Scientist: The target is a capsid protein, with this sequence: MIDKRLLTDTVTVSLAGEKDKWGKITYKEPFEIKFVRFDRSSIDKTTNTQSLTNITRNKSGTLFIYPKFNNVVVVDDSWLQANIKDKHGDYKVISFETNYFGNKVFSYELTVI

The starting design is an 86-residue minibinder: SMDEEDNEVLKDVTRELLSLGRGLIANYKASRAAGDKRQAAKDRKSAIKMRDFARMFAEGLNDPEFADLKRQVEAVLRELEALLAQ

Structure prediction before any mutation:
Amino acid sequence: MIDKRLLTDTVTVSLAGEKDKWGKITYKEPFEIKFVRFDRSSIDKTTNTQSLTNITRNKSGTLFIYPKFNNVVVVDDSWLQANIKDKHGDYKVISFETNYFGNKVFSYELTVI
Amino acid sequence: SMDEEDNEVLKDVTRELLSLGRGLIANYKASRAAGDKRQAAKDRKSAIKMRDFARMFAEGLNDPEFADLKRQVEAVLRELEALLAQ
């Protein structure tokens, strides 16, 4: 019964704001999105030391948002670099795809790391 | 956690998936039959995406309450797989 349910995830989203004077991304007020599906890769949360690449993280995830249930949520370029938080940690939005069937948006598919 | 609201949301999304999937199957069959290669290529891309969603939903609809919807999703999935194998 508890196997992967399609709409059982809740995430907190913080959209990227202007960078501060040191070039770090600042974040806008967080908001919660319910009824999403968040497929996650395994993440070695205890390993954070490797050479310059993100190979040792080897983390990625896909977040599916369905506008039928989240009508106030429109995914666009303002979501790039956003922080996505769930019970397992934080992820950064690196890209998204809008899935149309006909002329209707069915879902947004966000790739996160 | 699973509650009555979550179940109704999932049923509604699943019914929308079925409606869109059946329409897409009809459209892709029509564009192929018409020899409209540009439209058929667009419909094939959509069909591949719909197959992936149908597979995802079929795997996720495991509660007996969703058995009828699951069977309908599986039927759409099989039809898409057959159509895409051509």

Where do they meet?

Colleague: Two binder helices lie across a hydrophobic patch that includes the target's strand residues Phe35, Phe64, Phe101 and Phe106, its helical Phe69, and Leu6 and Leu7 from a loop. Around the patch the target carries charges, among them Arg5, Lys34, Arg37, Lys68, Glu97 and Glu109. The structures and every effect on binding come from computed predictions, with nothing measured.

Scientist: What happens with valine in place of Met2 and isoleucine in place of Leu20, both in the binder's first helix?

Colleague: Predicted binding is about unchanged, so the starting design remains the parent sequence. There, Met2 grazes the target's Thr8 and Leu20 rests against target Phe101 and Phe106. The mutant cannot be placed reliably on the target, so its contacts are unknown.

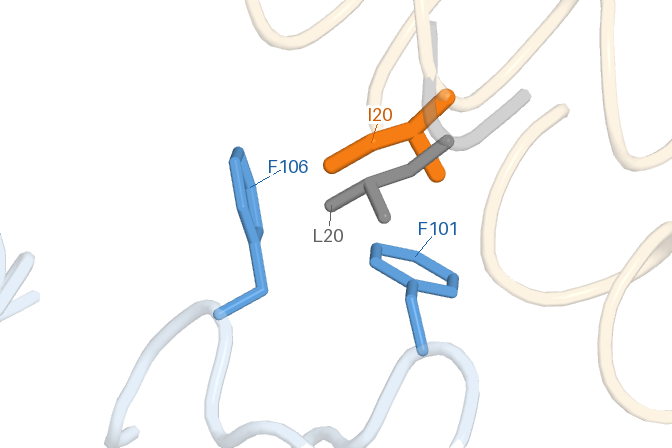
Isoleucine in place of Leu20 near target Phe101 and Phe106, with the old side chain gray, the new one orange and target residues blue. Dashes in these pictures mark polar contacts in a single prediction; the discussion ignores those that don't recur across predictions.

Scientist: And valine in place of Phe53, in the second helix?

Colleague: The mutation is predicted to be neutral and is not kept. Phe53 spreads over the target's Phe64, Asn99, Phe101 and Phe106, whereas the small valine only skims the last two. The contacts don't explain why that loss costs so little.

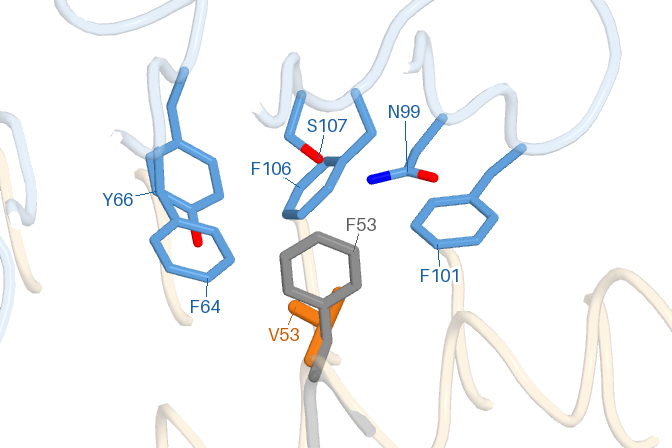
Valine in place of Phe53, with target Phe64, Asn99, Phe101 and Phe106.

Scientist: What about arginine in place of Asp6 together with glycine in place of Asp12, in the first helix?

Colleague: Predicted affinity rises sharply, and this mutant becomes the parent sequence. Asp6 hardly reaches the target's Phe35, while arginine lies against both Phe35 and Thr8, despite the like charge of target Arg5 nearby. Glycine gives up most of Asp12's contact with target Phe69. Elsewhere, binder Val13 gains target Tyr66, and binder Lys49 loses its salt bridge to target Glu109. Added packing or the removal of an acid may help, but neither mutation can be credited alone.

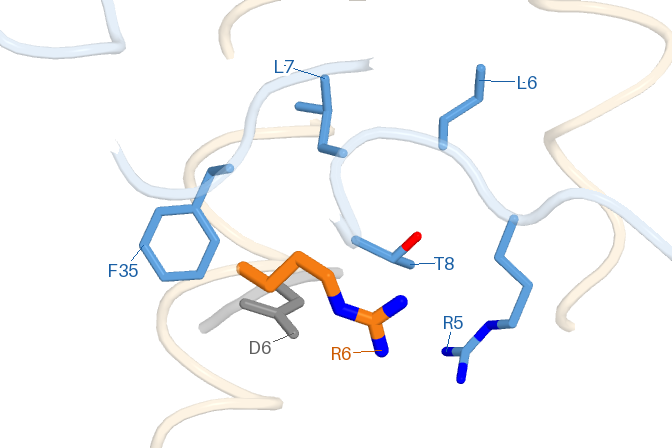
Arginine in place of Asp6, with target Arg5, Thr8 and Phe35.

Scientist: How does isoleucine in place of Leu20 fare by itself, on this new parent sequence?

Colleague: It scores below the parent sequence, so leucine stays. Both side chains touch the target's Phe101 and Phe106, but in the mutant binder Phe53 loses target Phe64, and binder Leu61 loses target Leu6. Branching next to the backbone may shift how the helices sit, a cost that did not show in the earlier, poorly placed double mutant.

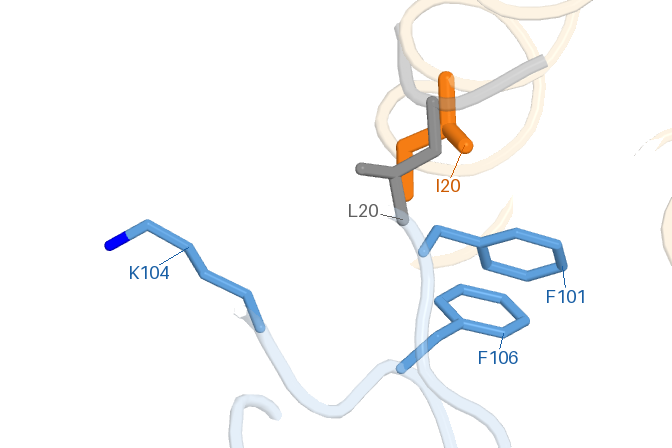
Isoleucine in place of Leu20, with target Phe101, Lys104 and Phe106.

Scientist: Suppose the second helix has valine in place of Ser46 and tryptophan in place of Phe53.

Colleague: The calculation strongly disfavors that pair, and it is dropped. Residue 46 meets target Phe101 either way. Tryptophan keeps the target's Asn99, Phe101 and Phe106 but trades Phe64 for Ser107, and binder Lys49 comes off Phe101. The larger ring may fit poorly, or valine may suit the helix badly; this mutant cannot separate the two.

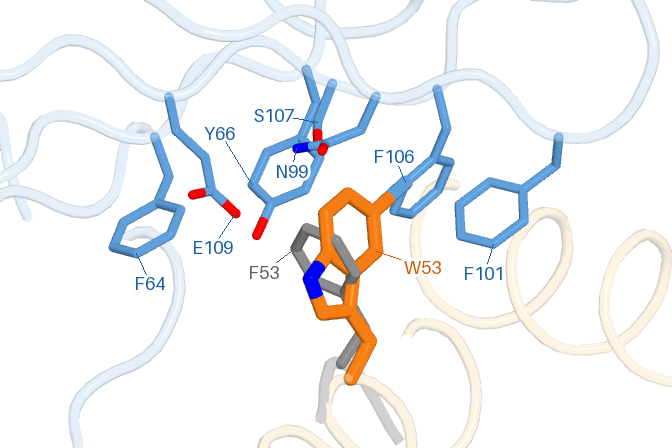
Tryptophan in place of Phe53, with target Phe64, Asn99, Phe101, Phe106 and Ser107.

Scientist: And arginine in place of Asp52, in the same helix?

Colleague: Predicted binding is greatly improved, and Arg52 joins the parent sequence. The aspartate has no lasting contact with the target. Arginine, longer and positive, forms a salt bridge with target Glu109, while binder Lys49 gains packing against target Asn99. Giving that target acid a partner probably accounts for the gain.

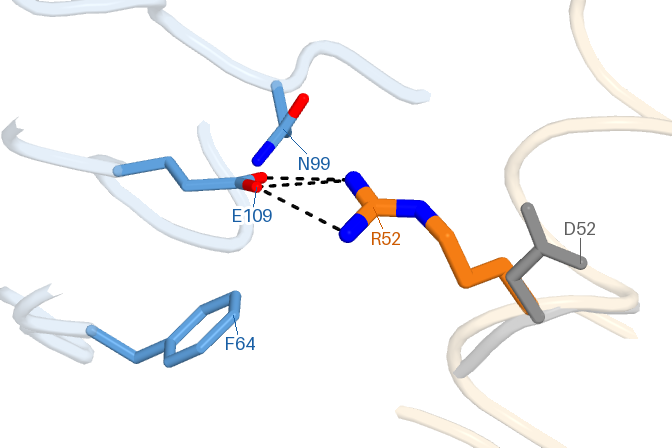
Arginine in place of Asp52, with target Phe64, Asn99 and Glu109.

Scientist: In the first helix, what about methionine in place of Val9 and leucine in place of Val13?

Colleague: Predicted affinity falls steeply, so both valines stay. Methionine sits on target Phe35 as Val9 does. Leucine keeps Val13's contacts with the target's Tyr66, Phe69 and Phe106 and adds Leu7. However, binder Glu16 loses its packing against Phe69 and Phe106, which suggests that the combined bulk displaces the helix.

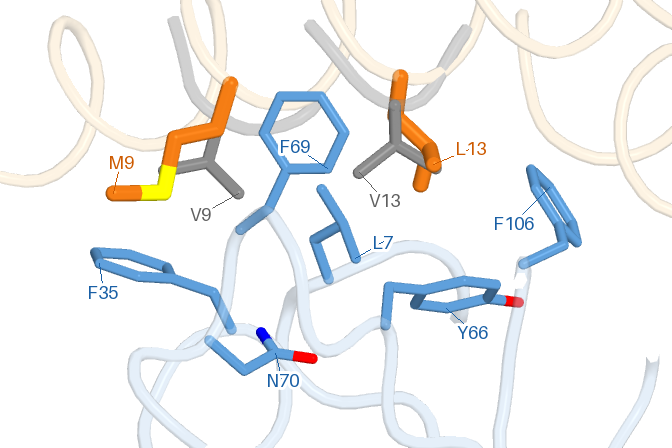
Leucine in place of Val13 and methionine in place of Val9, with target Leu7, Phe35, Tyr66, Phe69 and Phe106.

Scientist: What does glycine in place of Arg6 do?

Colleague: It scores about level with the parent sequence, which keeps arginine. Arg6 lies on target Phe35 and hydrogen-bonds to the backbone of target Leu6, but sits close to the positive target Arg5. Glycine only brushes Phe35, and binder Met56 picks up Leu6. So arginine's contacts seem dispensable, perhaps because the repulsion offsets them.

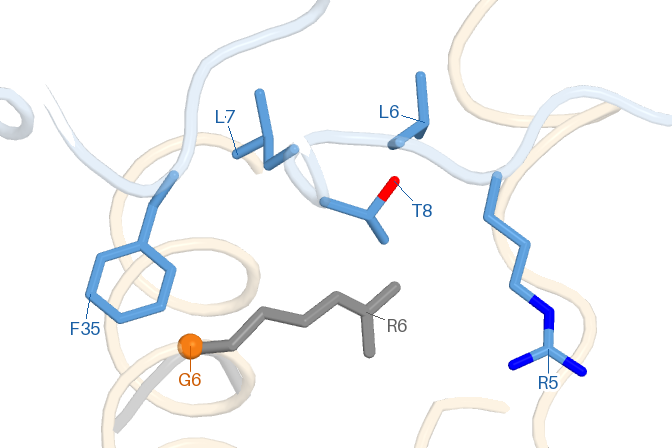
Glycine in place of Arg6, with target Arg5, Leu6 and Phe35.

Scientist: And leucine in place of Val13 alone?

Colleague: That is predicted to be neutral and is not carried forward. Leucine again adds target Leu7 to valine's contacts. Binder Glu16 loses target Phe106, and binder Lys49 loses its salt bridge to target Glu97 and its hydrogen bond to target Asn99. The double mutant's steep fall therefore points to Met9, alone or in combination with Leu13.

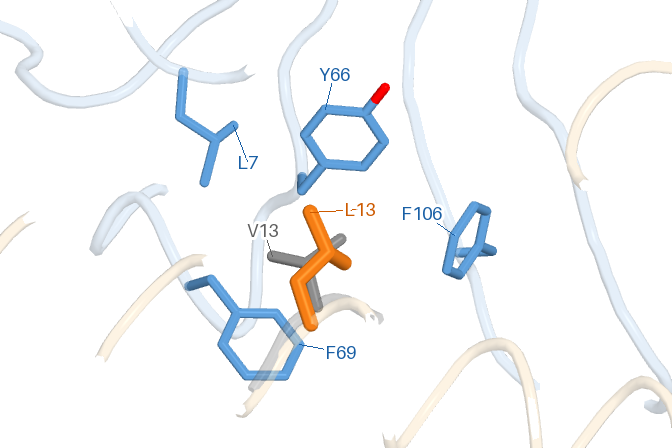
Leucine in place of Val13, with target Leu7, Tyr66, Phe69 and Phe106.

Scientist: What about aspartate in place of both Glu5 and Arg6, early in the first helix?

Colleague: The pair is predicted to be strongly deleterious and is discarded. Glu5 leans on target Phe35, while the shorter Asp5 makes no consistent contact. Asp6 still touches Phe35 but lacks arginine's hydrogen bond to target Leu6. Since glycine is tolerated at position 6, the likelier causes are the presence of aspartate there, the shortening at position 5, or both.

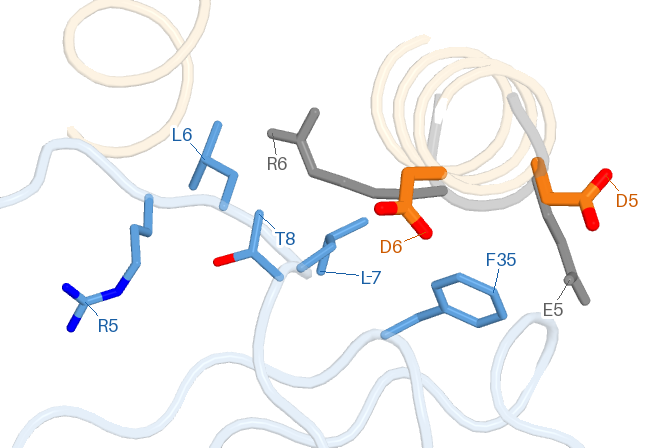
Aspartate in place of Glu5 and Arg6, with target Arg5, Leu6 and Phe35.

Scientist: How about isoleucine in place of Met50, in the second helix?

Colleague: Predicted binding is reduced, and methionine stays. Either residue contacts target Phe101, but with isoleucine the neighboring binder Lys49 no longer packs against target Asn99. The flexible, unbranched methionine may settle around the ring more easily.

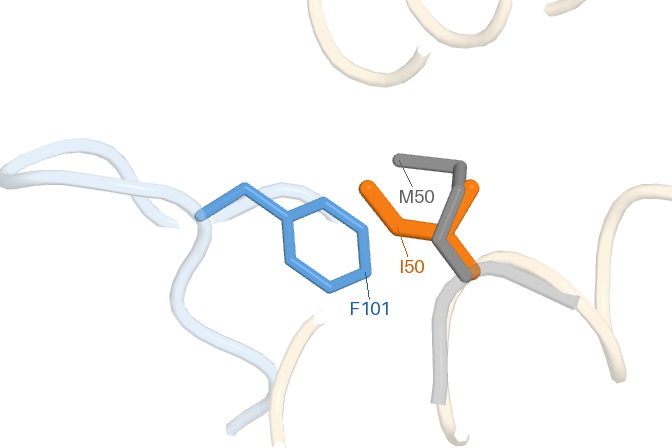
Isoleucine in place of Met50, with target Phe101.

Scientist: And glutamate in place of Asp63, in a binder loop?

Colleague: This mutant scores above the parent sequence and replaces it. Asp63 has no stable partner on the target, whereas glutamate lies along target Arg5 and forms a salt bridge with it. The charge is the same, so the benefit probably comes from the reach of an extra methylene group.

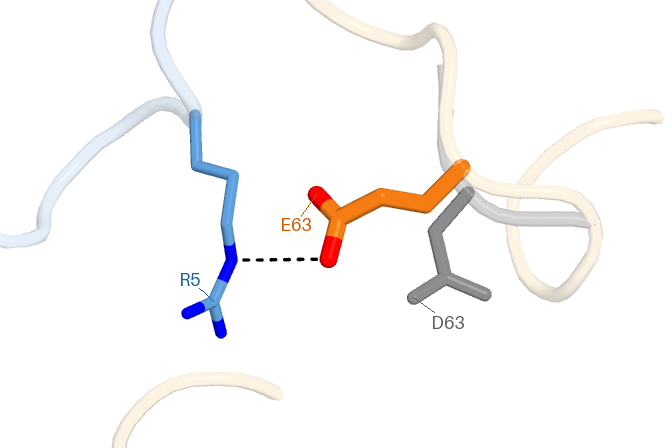
Glutamate in place of Asp63, with target Arg5.

Scientist: What about aspartate in place of Met2?

Colleague: Predicted affinity hardly moves, so Met2 remains. Methionine rests against target Lys34, and aspartate swaps that for a salt bridge to the same lysine. At the tip of a helix, where water probably competes for both charges, the exchange may be an even one.

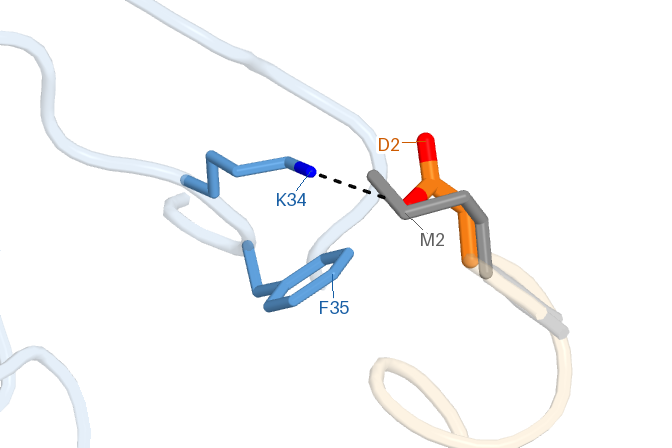
Aspartate in place of Met2, with target Lys34 and Phe35.

Scientist: Take valine in place of Lys49 with isoleucine in place of Phe53, in the second helix.

Colleague: The calculation neither favors nor disfavors them, and the parent sequence stands. Valine retains packing with the target's Asn99 and Phe101 but gives up the salt bridge to Glu97. Isoleucine holds the target's Asn99, Phe101 and Phe106 while losing Phe64, and binder Arg6 gains target Thr8. Smaller hydrophobic residues seem to cover this area adequately.

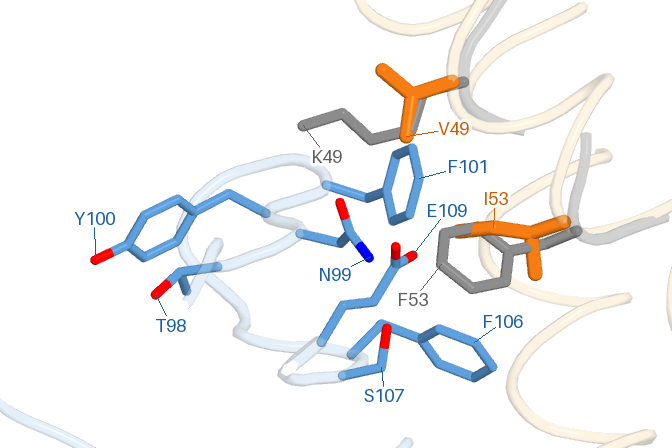
Isoleucine in place of Phe53 and valine in place of Lys49, with target Asn99, Phe101 and Phe106.

Scientist: And methionine in place of Glu5?

Colleague: Predicted binding is essentially unchanged, and glutamate stays. Both side chains lie against target Phe35, and binder Arg6 again adds target Thr8. That suggests the negative charge at position 5 matters little when the side chain still reaches the ring.

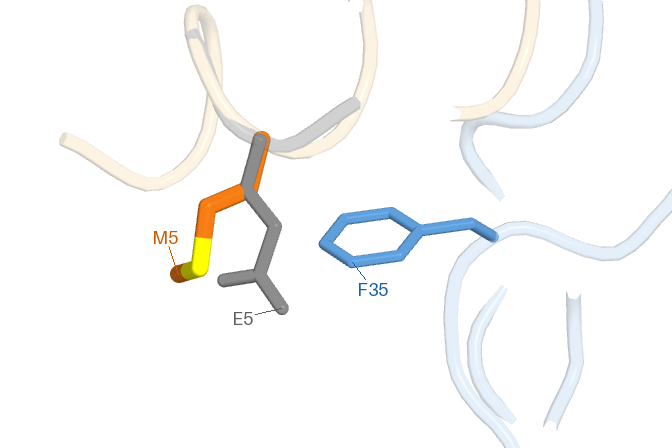
Methionine in place of Glu5, with target Phe35.

Scientist: What does glutamate in place of Met2 give?

Colleague: It scores about the same as the parent sequence and is not adopted. Methionine's packing against target Lys34 becomes a salt bridge, and glutamate also reaches target Phe35. As with aspartate here, a new ion pair brings no predicted advantage.

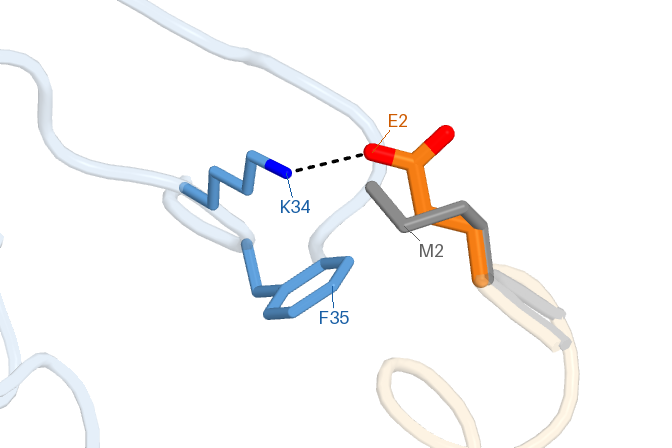
Glutamate in place of Met2, with target Lys34 and Phe35.

Scientist: And glutamate in place of Val13?

Colleague: That mutant scores far below the parent sequence, so valine is retained. Val13 nestles among the target's Leu7, Tyr66, Phe69 and Phe106, and glutamate keeps only Tyr66 and Phe69. Nearby contacts rearrange: target Phe69 exchanges binder Glu16 for Val9, and target Phe106 exchanges binder Leu20 for Phe57. The likely cost is burying a charge in a hydrophobic pocket.

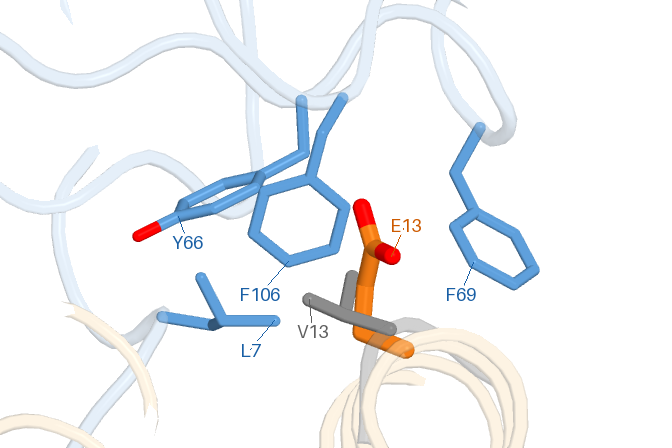
Glutamate in place of Val13, with target Leu7, Tyr66, Phe69 and Phe106.

Scientist: How about aspartate in place of Met56, in the second helix?

Colleague: The mutation is predicted to be neutral and is left out. Met56 lies against the target's Arg37 and Phe64, while aspartate forms a salt bridge with Arg37. Binder Phe53 loses Phe64 too, but binder Ser46 gains target Phe101, and binder Asn62 hydrogen-bonds to the backbone of target Lys4. The gains may balance the lost packing.

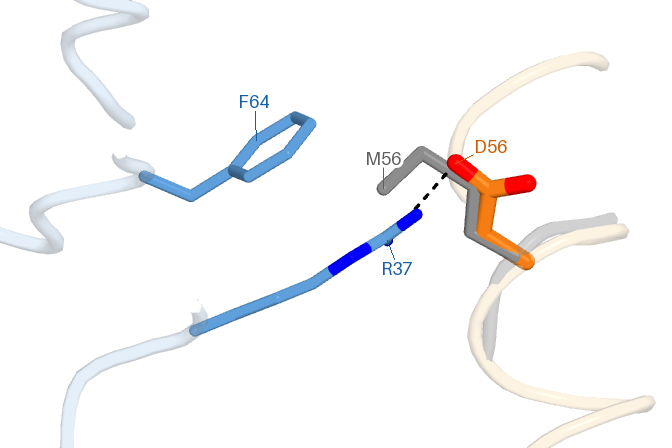
Aspartate in place of Met56, with target Arg37 and Phe64.

Scientist: And tyrosine in place of Glu16, in the first helix?

Colleague: Predicted affinity holds steady, and Glu16 stays. Glutamate forms a salt bridge with target Lys68 and touches target Phe69 and Phe106. Tyrosine packs against all of these and target Lys104, while binder Leu20 gains Lys104 and binder Phe57 gains Phe106. Broader packing appears to make up for the missing ion pair.

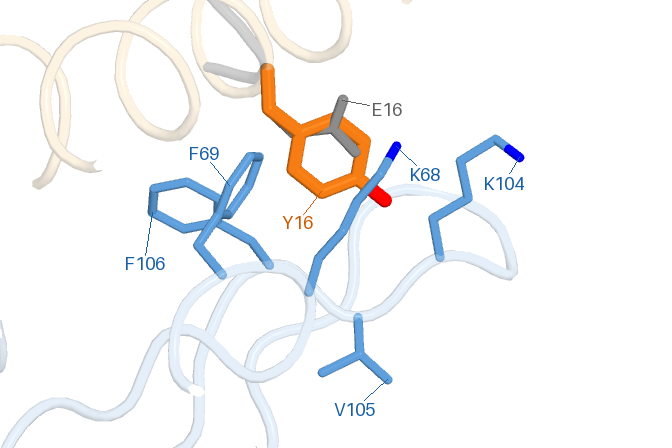
Tyrosine in place of Glu16, with target Lys68, Phe69, Lys104 and Phe106.

Scientist: Which design comes out best overall?

Colleague: The one with arginine in place of Asp6 and Asp52, glycine in place of Asp12, and glutamate in place of Asp63. It scores far above the starting design, and its interface is predicted with confidence.

Its sequence is: SMDEERNEVLKGVTRELLSLGRGLIANYKASRAAGDKRQAAKDRKSAIKMRRFARMFAEGLNEPEFADLKRQVEAVLRELEALLAQ

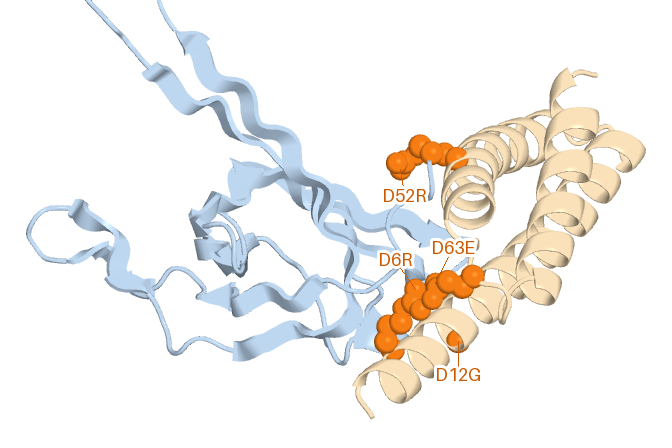
The whole final complex, with the target pale blue, the binder pale orange and side chains that differ from the start as orange spheres.

Scientist: So what does this target want from a binder?

Colleague: The predictions favor a hydrophobic center with long charged side chains at its edge. Binder Val9, Leu10, Val13, Leu17, Leu20, Met50, Phe53 and Phe57 cover the target's aromatic rings and leucines. Position 13 suits valine or leucine, and position 53 phenylalanine or a smaller hydrophobic residue. At the edge, the gains traceable to single mutations come from Arg52 reaching target Glu109 and Glu63 reaching target Arg5. Arg6 and Gly12 are favored as a pair, though glycine also serves at 6. Binder positions 2, 16, 49 and 56 tolerate exchanges between salt bridges and packing.

The predictions argue against glutamate at binder position 13 and isoleucine at 20 or 50. They also disfavor Met9 with Leu13, Val46 with Trp53, and aspartate at both 5 and 6.